# Mutating a Minibinder Against a DUF3568 Family Protein

The target is a DUF3568 family protein from Myxococcia.

Target sequence: MSRPNRPTCAAAPALLVAALGALAPSRAAADAEATFTYEHDIVWSTAVRLLRVDLGYEIAEQDRENGYLLFVIRENGREYRGAVEFVRGSGERGLPVVELRVRVTGQPRSTEETILRRLRTKLRDDYGLPPRPPAAPPPPPEQPPAPETSPPAGAAG

Starting binder: PREGETPEEHERREERRERRMRRMLRAIKAEYARRREAIRRNGLGEDAAAEAQRMFRQAILRMIAAV

Co-folded model of the target and the binder:
């Protein structure tokens, strides 16, 4: 019975959620998102090369310290501006995790998703498979033993 | 380029857009730096730092939509 009474019991009240969620709490399809289990510097440099070299986009601004890139797509005499955000995440058991969000103004979401998909392929080609890509729902940290029943919501691999 | 726009007019319009974006970005970065300094000076914790970074990222995305 070693339940410390004081930690976490601050029970972050649902009040915060109510105040913020007055409108659409989840922005359906606002930005394309993906999670990568590689070191931040590897994901960063690979993304820059993908955008600049493979896709031929102009990089307008790089700020690794704050974790964003600004880029421009030039097609058919038009310019479409985009951003990539790099957010360090908390991976299982200390694995490096980087969450990316891509937004390109004036382009369909498939453009954003294609960028992320090509980045995943390039990372795999250059650095091999990640140790364990996260399943759709991440398991809780520091948990009792892995699931005893084996309904594989995330089939292995 | 827009209908009826010469290449020279297009270039000037893009230059104005670029200057506007740089000004917005500089202002966003300055506000973020001030907020980070205030957090450090007042000994606020990681929750405040994460909030400031989230607000900074949201401002960047808003800037992209506005240019």
């Amino acid at each position: 019975m070693s339940r410390p009474n004081r930690p976490t019991c601050a029970a972050a009240p649902a009040l915060l959620v109510a105040a913020l969620g007055a409108l659409a709490p989840s922005r359906a399809a606002a930005d394309a998102e993906a999670t990568f289990t590689y070191e931040h510097d590897i994901v960063w440099s690979t993304a820059v090369r993908l955008l600049r070299v493979d896709l031929g986009y102009e990089i307008a601004e790089q700020d690794r310290e704050n974790g964003y890139l600004l880029f421009v797509i030039r097609e058919n005499g038009r310019e479409y501006r985009g951003a990539v955000e790099f957010v360090r995440g908390s991976g299982e058991r200390g694995l490096p995790v980087v969450e990316l969000r891509v937004r390109v103004t004036g382009q369909p979401r498939s453009t954003e998703e294609t960028i992320l998909r090509r980045l995943r392929t390039k990372l795999r080609d250059d650095y091999g498979l990640p140790p364990r890509p996260p399943a759709a729902p991440p398991p809780p940290p520091e948990q009792p033993p892995a699931p005893e029943t084996s309904p594989p919501a995330g089939a292995a691999g | 380029p827009r209908e009826g726009e010469t290449p020279e007019e297009h270039e000037r319009r893009e230059e104005r857009r670029e200057r506007r974006m740089r000004r917005m970005l500089r202002a966003i970065k300055a506000e973020y730096a001030r907020r980070r300094e205030a957090i450090r000076r007042n000994g606020l914790g990681e929750d405040a730092a994460a909030e400031a970074q989230r607000m900074f990222r949201q401002a960047i995305l808003r800037m992209i939509a506005a240019v």

Everything here is computed, not measured: the structures are modelled, and each verdict on binding is a prediction based on how a model scores the interface.

1. The first design paired E14N with L61Q, and the double mutant looks like a worse binder than the template (the best design so far, here the starting binder) in the predictions. Glu14, on the binder's first helix, had been modelled in a salt bridge with the target's Arg81, though close to the like-charged Glu79. Leu61, on the second helix, lay against Glu85 and Arg103. With both changed, the model gave no clear placement from which to read new contacts. Asn14 gives up the charge and Gln61 the greasy surface, so either loss could plausibly hurt, and the pair cannot say which did. The template stayed as it was.

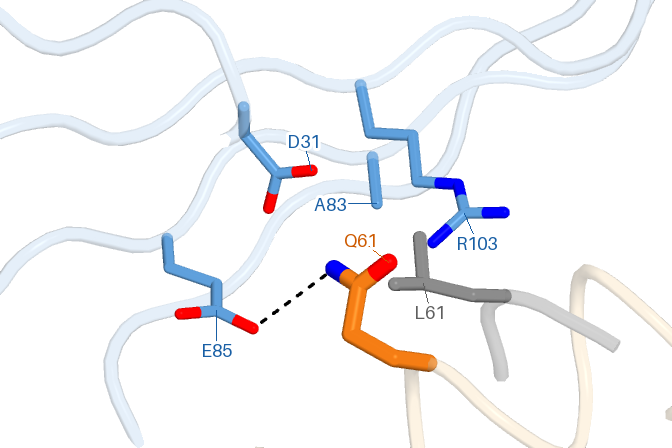
L61Q in close-up, with the old side chain in gray, the new one in orange and the target's Asp31, Ala83, Glu85 and Arg103 in blue. The close-ups each come from a single predicted structure, whose polar contacts are dashed; the description keeps to bonds found in a majority of the models.

2. Next came F56S with L61K. Applied to the template, this pair is predicted to disfavor binding. Phe56, on the second helix, had rested on the target's Asn66 and Tyr68, while Leu61 covered Glu85 and Arg103. Neither new side chain could be placed reliably. Serine is far too small to replace a phenylalanine ring, and lysine brings a positive charge near Arg103, although Glu85 is also close by. Those are possible reasons, not separate findings, because the mutations were made together. The template was kept.

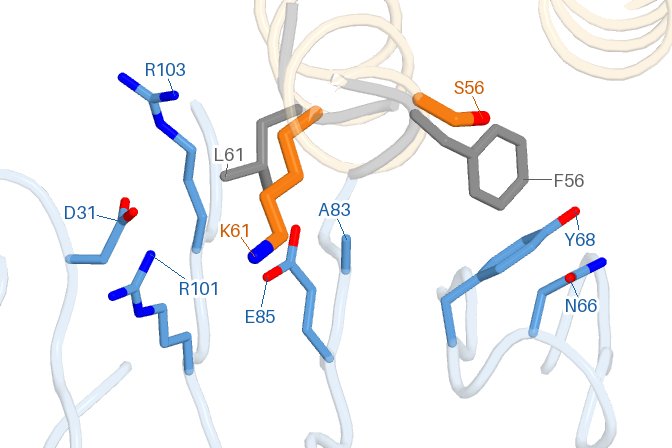
F56S and L61K laid onto the earlier design's pose, near the target's Asn66, Tyr68, Glu85 and Arg103.

3. The third design carried a single mutation, L25K. With it in place, the binder appears to underperform the template, according to the model. Leu25 sits on the first helix, where it touched the target's Glu61 and Tyr68. A lysine might seem welcome beside Glu61, but no dependable contact was modelled for it. The likely cost is the loss of a greasy side chain against the ring of Tyr68, which an attraction to Glu61 did not make up for. Leu25 remained in the template.

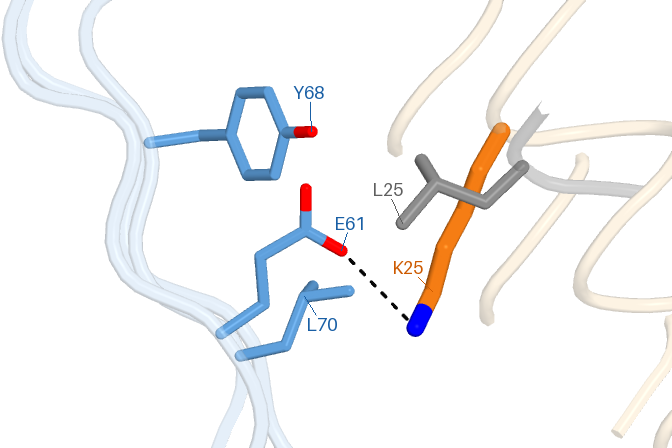
L25K in close-up, with the target's Glu61, Tyr68 and Leu70.

4. One helical turn further along is Lys29, which was changed in K29Q. Carrying this mutation, the binder is predicted to bind worse than the template. Lys29 had formed salt bridges with two acidic target residues, Glu61 and Asp63, and a hydrogen bond with Tyr68. Glutamine is polar but uncharged, so it can still form hydrogen bonds but not salt bridges. Its position in the complex was left unresolved. Losing the positive charge in front of two acids is the simplest explanation. The template went forward with Lys29.

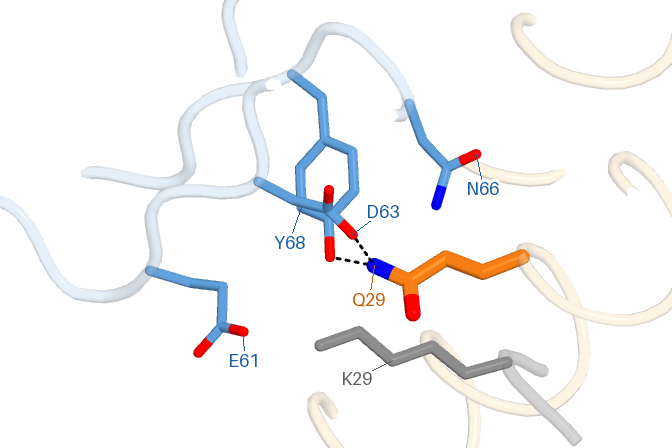
K29Q in close-up, with the target's Glu61, Asp63, Asn66 and Tyr68.

5. F56W returned to position 56, this time alone and with another aromatic residue. The F56W variant looks like a worse binder than the template in the model's ranking. Phe56 had been lying against the target's Asn66 and Tyr68, and the model offered no trustworthy arrangement for the tryptophan. Since aromatic character was preserved, the extra bulk is the likelier problem: the space beside Asn66 and Tyr68 may suit a phenylalanine and little more. Phe56 stayed.

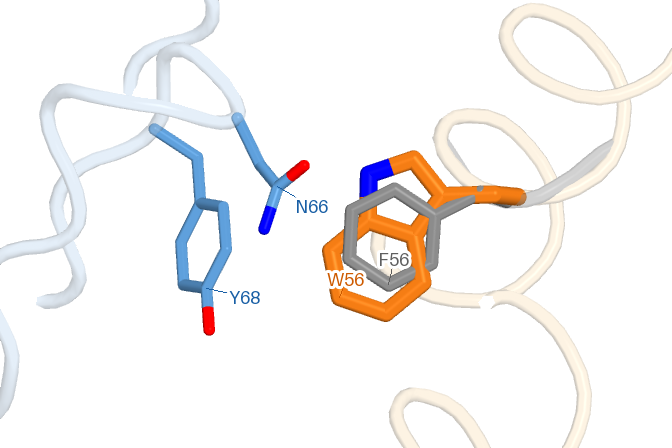
F56W laid onto the earlier design's pose, with the target's Asn66 and Tyr68.

6. E18D shortened an acidic side chain on the first helix without changing its charge. Applied to the template, it is predicted to be binding-neutral. Glu18 made a salt bridge with the target's Arg81, and Asp18 was modelled making the same one. The negative charge is probably what counts here, with one carbon of length making little difference. A tie does not replace the template, so Glu18 was retained.

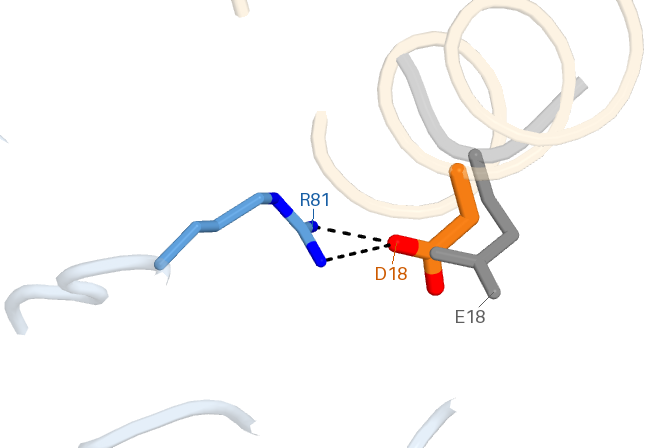
E18D in close-up, with the target's Arg81.

7. The next design combined L25N with Q58W. With both in place, the binder appears to underperform the template in the predictions. Leu25 had covered Glu61 and Tyr68 on the target, whereas Gln58, on the second helix, had no steady target contact to lose. The model did not settle on contacts for either replacement. Asparagine is smaller and more polar than leucine, which may explain some of the drop, but the added tryptophan could also have contributed. Neither mutation was carried forward.

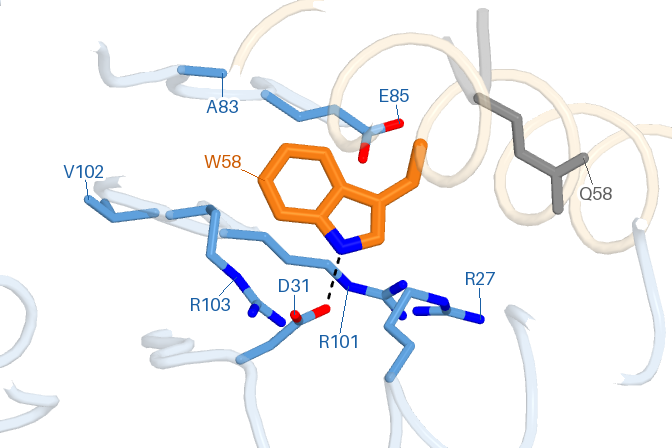
Q58W in close-up, near the target's Asp31, Ala83, Glu85, Arg101 and Arg103.

8. L61V trimmed position 61 while keeping it greasy. Carrying this mutation, the binder is predicted to bind better than the template. Val61 still lay against the target's Glu85 and Arg103, as Leu61 had, and nearby Ile64 picked up a contact with Thr105. The smaller side chain may let the second helix sit a little more comfortably, but the contacts changed so little that they only partly explain the gain. L61V was accepted, and the template now had Val61.

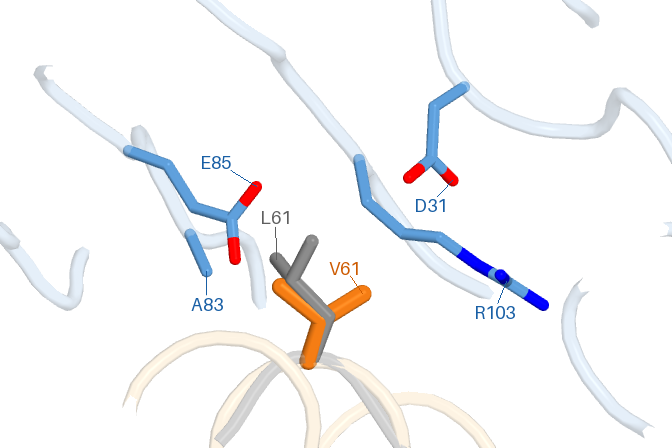
L61V with the old binder laid onto the new pose, near the target's Asp31, Ala83, Glu85 and Arg103.

9. M21Y and F56V were then tried together. The double mutant looks like a far worse binder than the template, by the model's estimate. Met21, on the first helix, had rested against the target's Arg81, and Phe56 against Asn66 and Tyr68. Neither new residue had a dependable modelled contact. Valine keeps position 56 greasy but loses both the ring and much of the size, which could leave Tyr68 poorly covered. How much M21Y contributed is unknown. The template was unchanged.

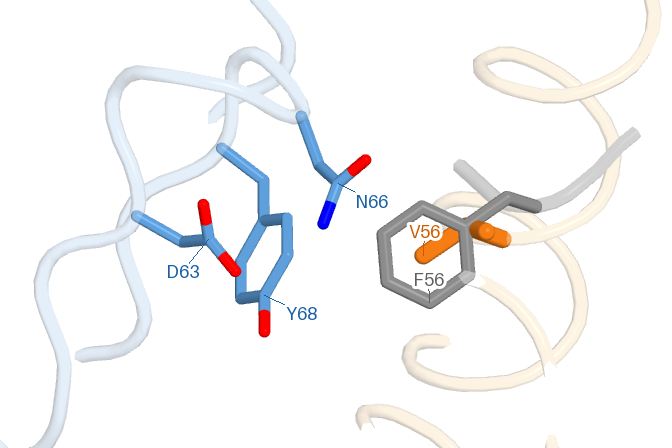
F56V in close-up, with the target's Asp63, Asn66 and Tyr68.

10. I64H put a polar, aromatic residue in place of a greasy one on the second helix. Applied to the template, it is predicted to favor binding strongly. Ile64 had touched the target's Leu70, Arg81, Gly82 and Thr105. His64 kept its contact with Leu70 and Arg81 and gained hydrogen bonds to the backbone of Phe71 and Gly82. Those bonds, which isoleucine's side chain cannot make, are the likeliest source of the gain. Around it, Arg57 reached Tyr68 and Val61 reached Ala83, while Val61 lost Arg103 and Pro1 lost Gly77. I64H joined L61V in the template.

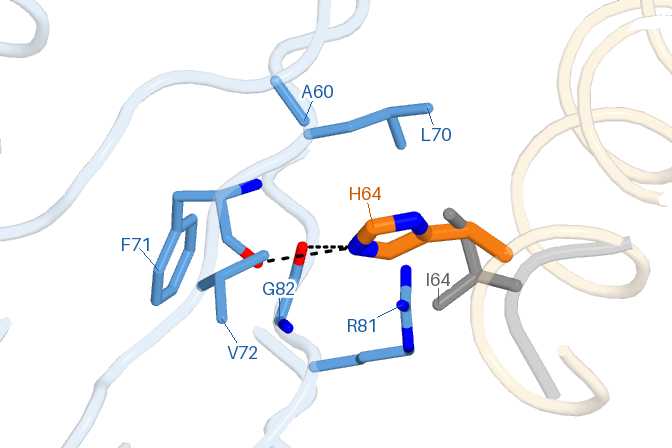
I64H with the old binder laid onto the new pose, near the target's Leu70, Phe71, Arg81 and Gly82.

11. R17H altered a basic residue on the first helix. With it in place, the binder appears to match the template in the predictions. Arg17 had formed a salt bridge with the target's Glu79 while sitting close to Arg81, which carries the same charge. His17 made no steady contact with the target. Losing an attraction and a repulsion together may roughly cancel out. Arg17 stayed in the template.

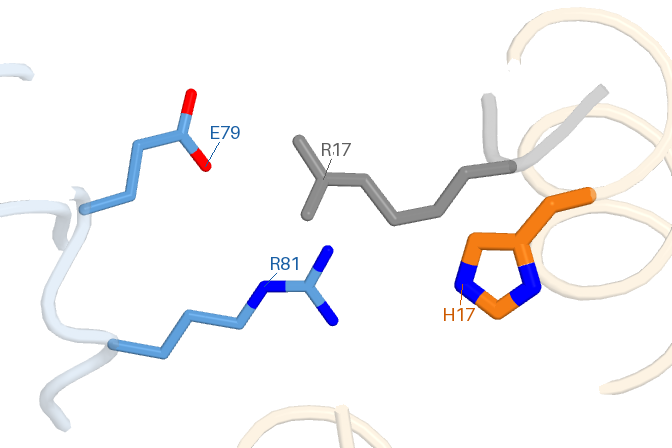
R17H in close-up, with the target's Glu79 and Arg81.

12. R17K tested the same position with its positive charge intact. Carrying it, the binder is predicted to bind like the template. Lys17 reproduced both features of Arg17, the salt bridge with the target's Glu79 and the unfavorable closeness to Arg81, and the binder's Val67 gained a contact with Arg81. With the same charge in the same setting, little change is what one would expect. The template kept its arginine.

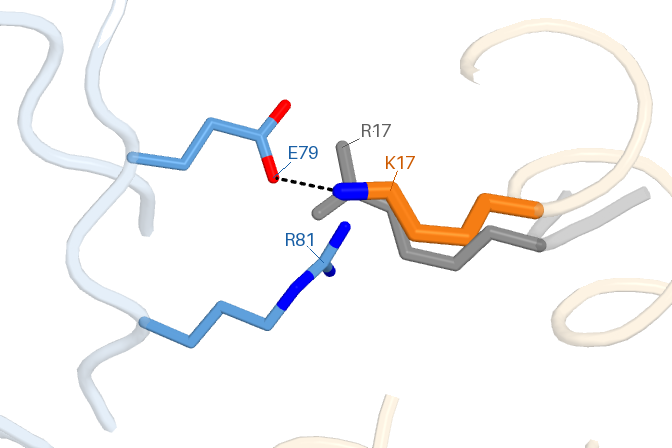
R17K in close-up, with the target's Glu79 and Arg81.

13. V61F enlarged the residue at position 61. This variant looks like neither a better nor a worse binder than the template, as far as the model can tell. Val61 had touched the target's Ala83 and Glu85; Phe61 touched Ala83, Arg103 and Thr105, and the whole pose shifted. Leu25 gained Glu61, and Lys29 gained Asp63 and a hydrogen bond with Tyr68. In exchange, Tyr32 let go of Asn66, and Gln53 lost a hydrogen bond to the backbone of Glu65. These gains and losses may well balance. Val61 was kept.

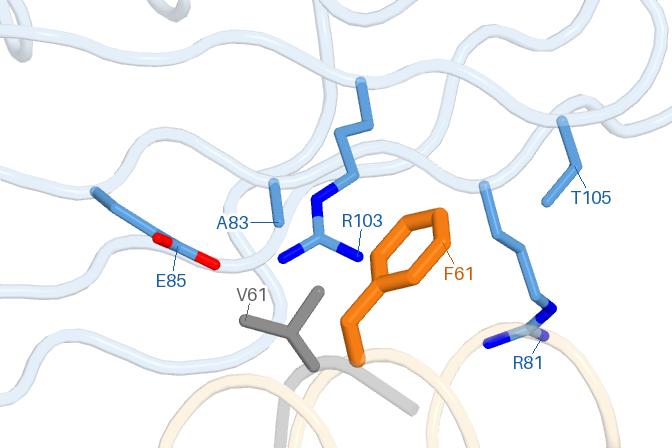
V61F in close-up, with the target's Arg81, Ala83, Glu85, Arg103 and Thr105.

14. Q53R changed a polar residue on the second helix to a charged one. Applied to the template, it is predicted to be binding-neutral. Gln53 had hydrogen bonds to the backbone of the target's Glu65 and to Asn66, and also lay against Asn66. Arg53 kept only that last contact. The missing hydrogen bonds apparently carried little weight in the prediction. Gln53 remained in the template.

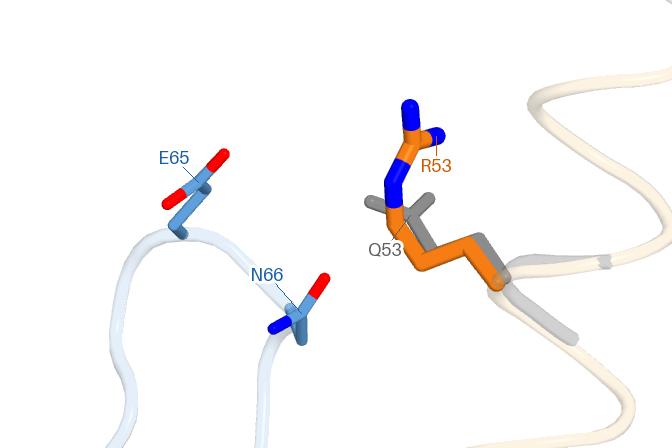
Q53R with the old binder laid onto the new pose, near the target's Glu65 and Asn66.

15. R17L was combined with a second attempt at F56W. With both in place, the binder appears to fall far behind the template in the model's view. Arg17 had paired with the target's Glu79 near Arg81, and Phe56 had covered Asn66 and Tyr68. The model gave no reliable position for either new side chain. Tryptophan had already been predicted to weaken binding when tried alone in the starting binder, so its bulk may again be involved, but the share due to R17L cannot be separated. Both mutations were dropped.

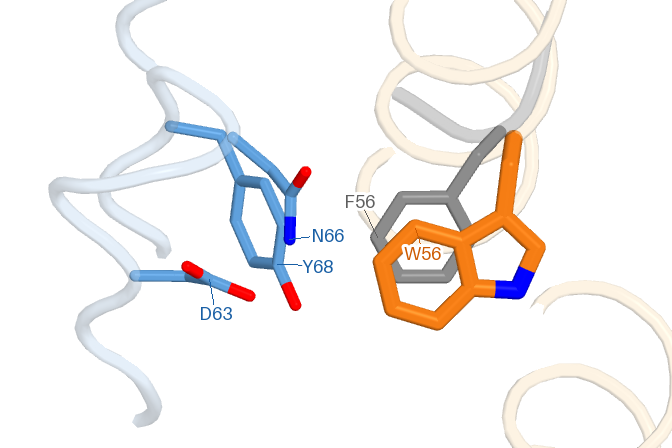
F56W laid onto the earlier design's pose, with the target's Asp63, Asn66 and Tyr68.

16. Y32R replaced an aromatic residue on the first helix with a charged one. Carrying it, the binder is predicted to bind far worse than the template. Tyr32 had lain against the target's Asn66 and formed a hydrogen bond with it, while Arg32 could not be placed with any certainty. The V61F design had lost these same Tyr32 contacts at no predicted cost, so their absence alone is a weak explanation. The added positive charge may be part of the trouble. Tyr32 was retained.

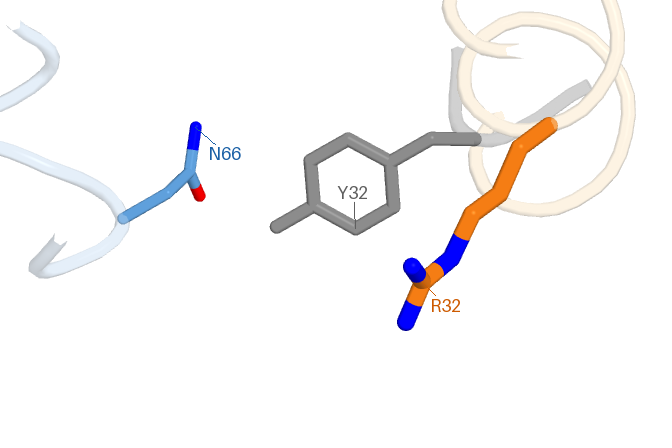
Y32R laid onto the earlier design's pose, with the target's Asn66.

17. R17T and R57W were introduced together. The pair looks like a better binder than the template, according to the prediction. Thr17 made only slight contact with the target's Arg81. Arg57, on the second helix, had formed a salt bridge with Glu85, touched Gly67 and Tyr68, and hydrogen-bonded to the backbone of Asn66. Trp57 instead met Asp31, Ala83, Val84, Glu85, Arg101 and Arg103, with a hydrogen bond to Asp31. The pose shifted: Leu25 gained Glu61 and Tyr68, and Glu14 gained a salt bridge with Arg74, while Tyr32 lost Asn66 and Arg36 lost Glu65. Tryptophan's broad surface is a plausible reason for the gain, though neither mutation was tested alone in this setting. Both entered the template.

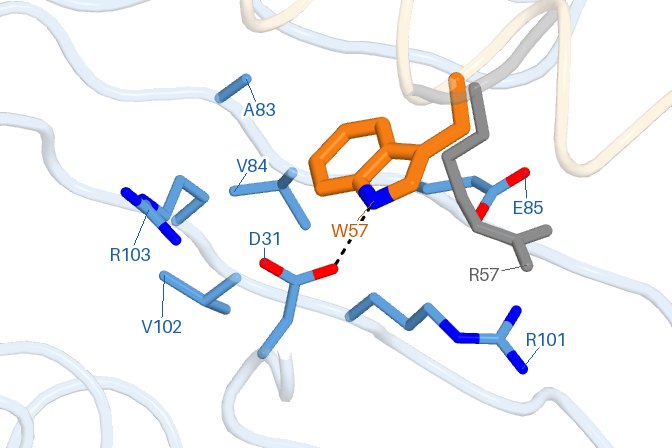
R57W with the old binder laid onto the new pose, near the target's Asp31, Ala83, Glu85, Arg101 and Arg103.

18. L25M and Q53T were tried next. Applied to the template, the pair is predicted to disfavor binding strongly. Leu25 now touched the target's Glu61, Tyr68 and Leu70, and Gln53 lay against Val87. No contacts could be assigned with confidence to Met25 or Thr53. Methionine is greasy too, but more flexible, and threonine is shorter than glutamine; either change might loosen the fit. The size of the drop is not explained by the contacts, nor can it be assigned to one mutation. The template was unchanged.

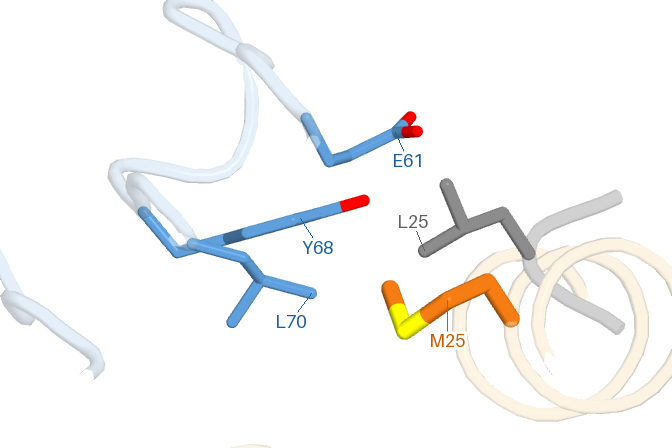
L25M in close-up, with the target's Glu61, Tyr68 and Leu70.

19. L25I made a subtler change at the same position. With it in place, the binder appears to underperform the template in the model. Ile25 kept Glu61 but lost Tyr68 and Leu70. Elsewhere, Glu14 lost its salt bridge with Arg74 along with its closeness to Glu79, and Val67 lost Arg81. Isoleucine is as greasy as leucine but branches nearer the backbone, so shape is the probable difference. Leu25 stayed.

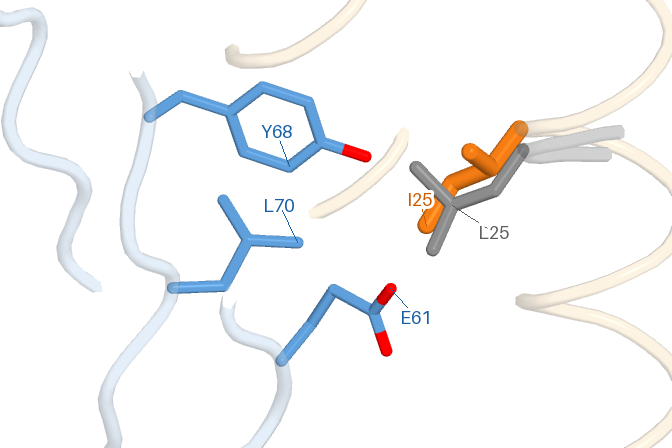
L25I in close-up, with the target's Glu61, Tyr68 and Leu70.

The overall best is therefore the starting binder with R17T, R57W, L61V and I64H, predicted to bind far better than the original.

Final binder: PREGETPEEHERREERTERRMRRMLRAIKAEYARRREAIRRNGLGEDAAAEAQRMFWQAIVRMHAAV

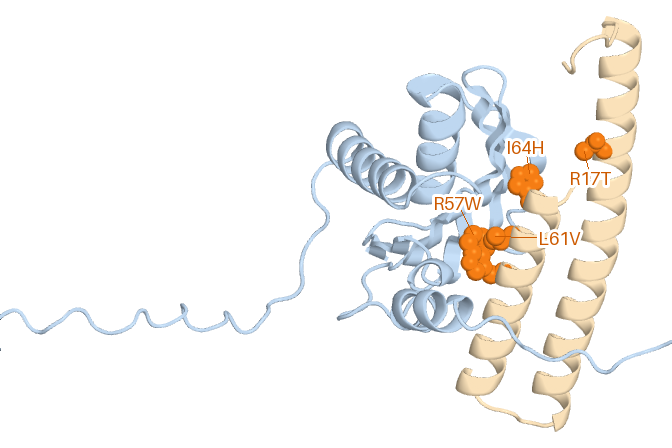
The whole final complex, with the target in pale blue, the binder in pale orange and the side chains that differ from the start as orange spheres.

## What this target wants from a binder

The predictions favor a greasy center flanked by well-placed charges. On the first helix, position 25 should be leucine: lysine and isoleucine each lowered predicted binding alone, and asparagine and methionine did so in pairs. Position 29 should be positively charged to face the target's Glu61 and Asp63. An acid at position 18 can be either glutamate or aspartate. Glu14 is worth keeping for its modelled salt bridge, though its only replacement was tested alongside another mutation.

On the second helix, the predictions favor phenylalanine at position 56, against Asn66 and Tyr68. Tryptophan alone did worse, and the smaller serine and valine did worse in combination. Position 61 favors a greasy residue of flexible size: valine improved on leucine, and phenylalanine later tied with valine. Position 64 favors histidine, which can hydrogen-bond to the target's backbone at Phe71 and Gly82. Tryptophan at position 57 looks promising for its wide contact, but its gain came together with R17T.

Position 17 seems tolerant, since histidine and lysine both tied with arginine, and position 53 accepted arginine. What the predictions advise against is an arginine at position 32, an uncharged residue at 29, and anything but leucine at 25.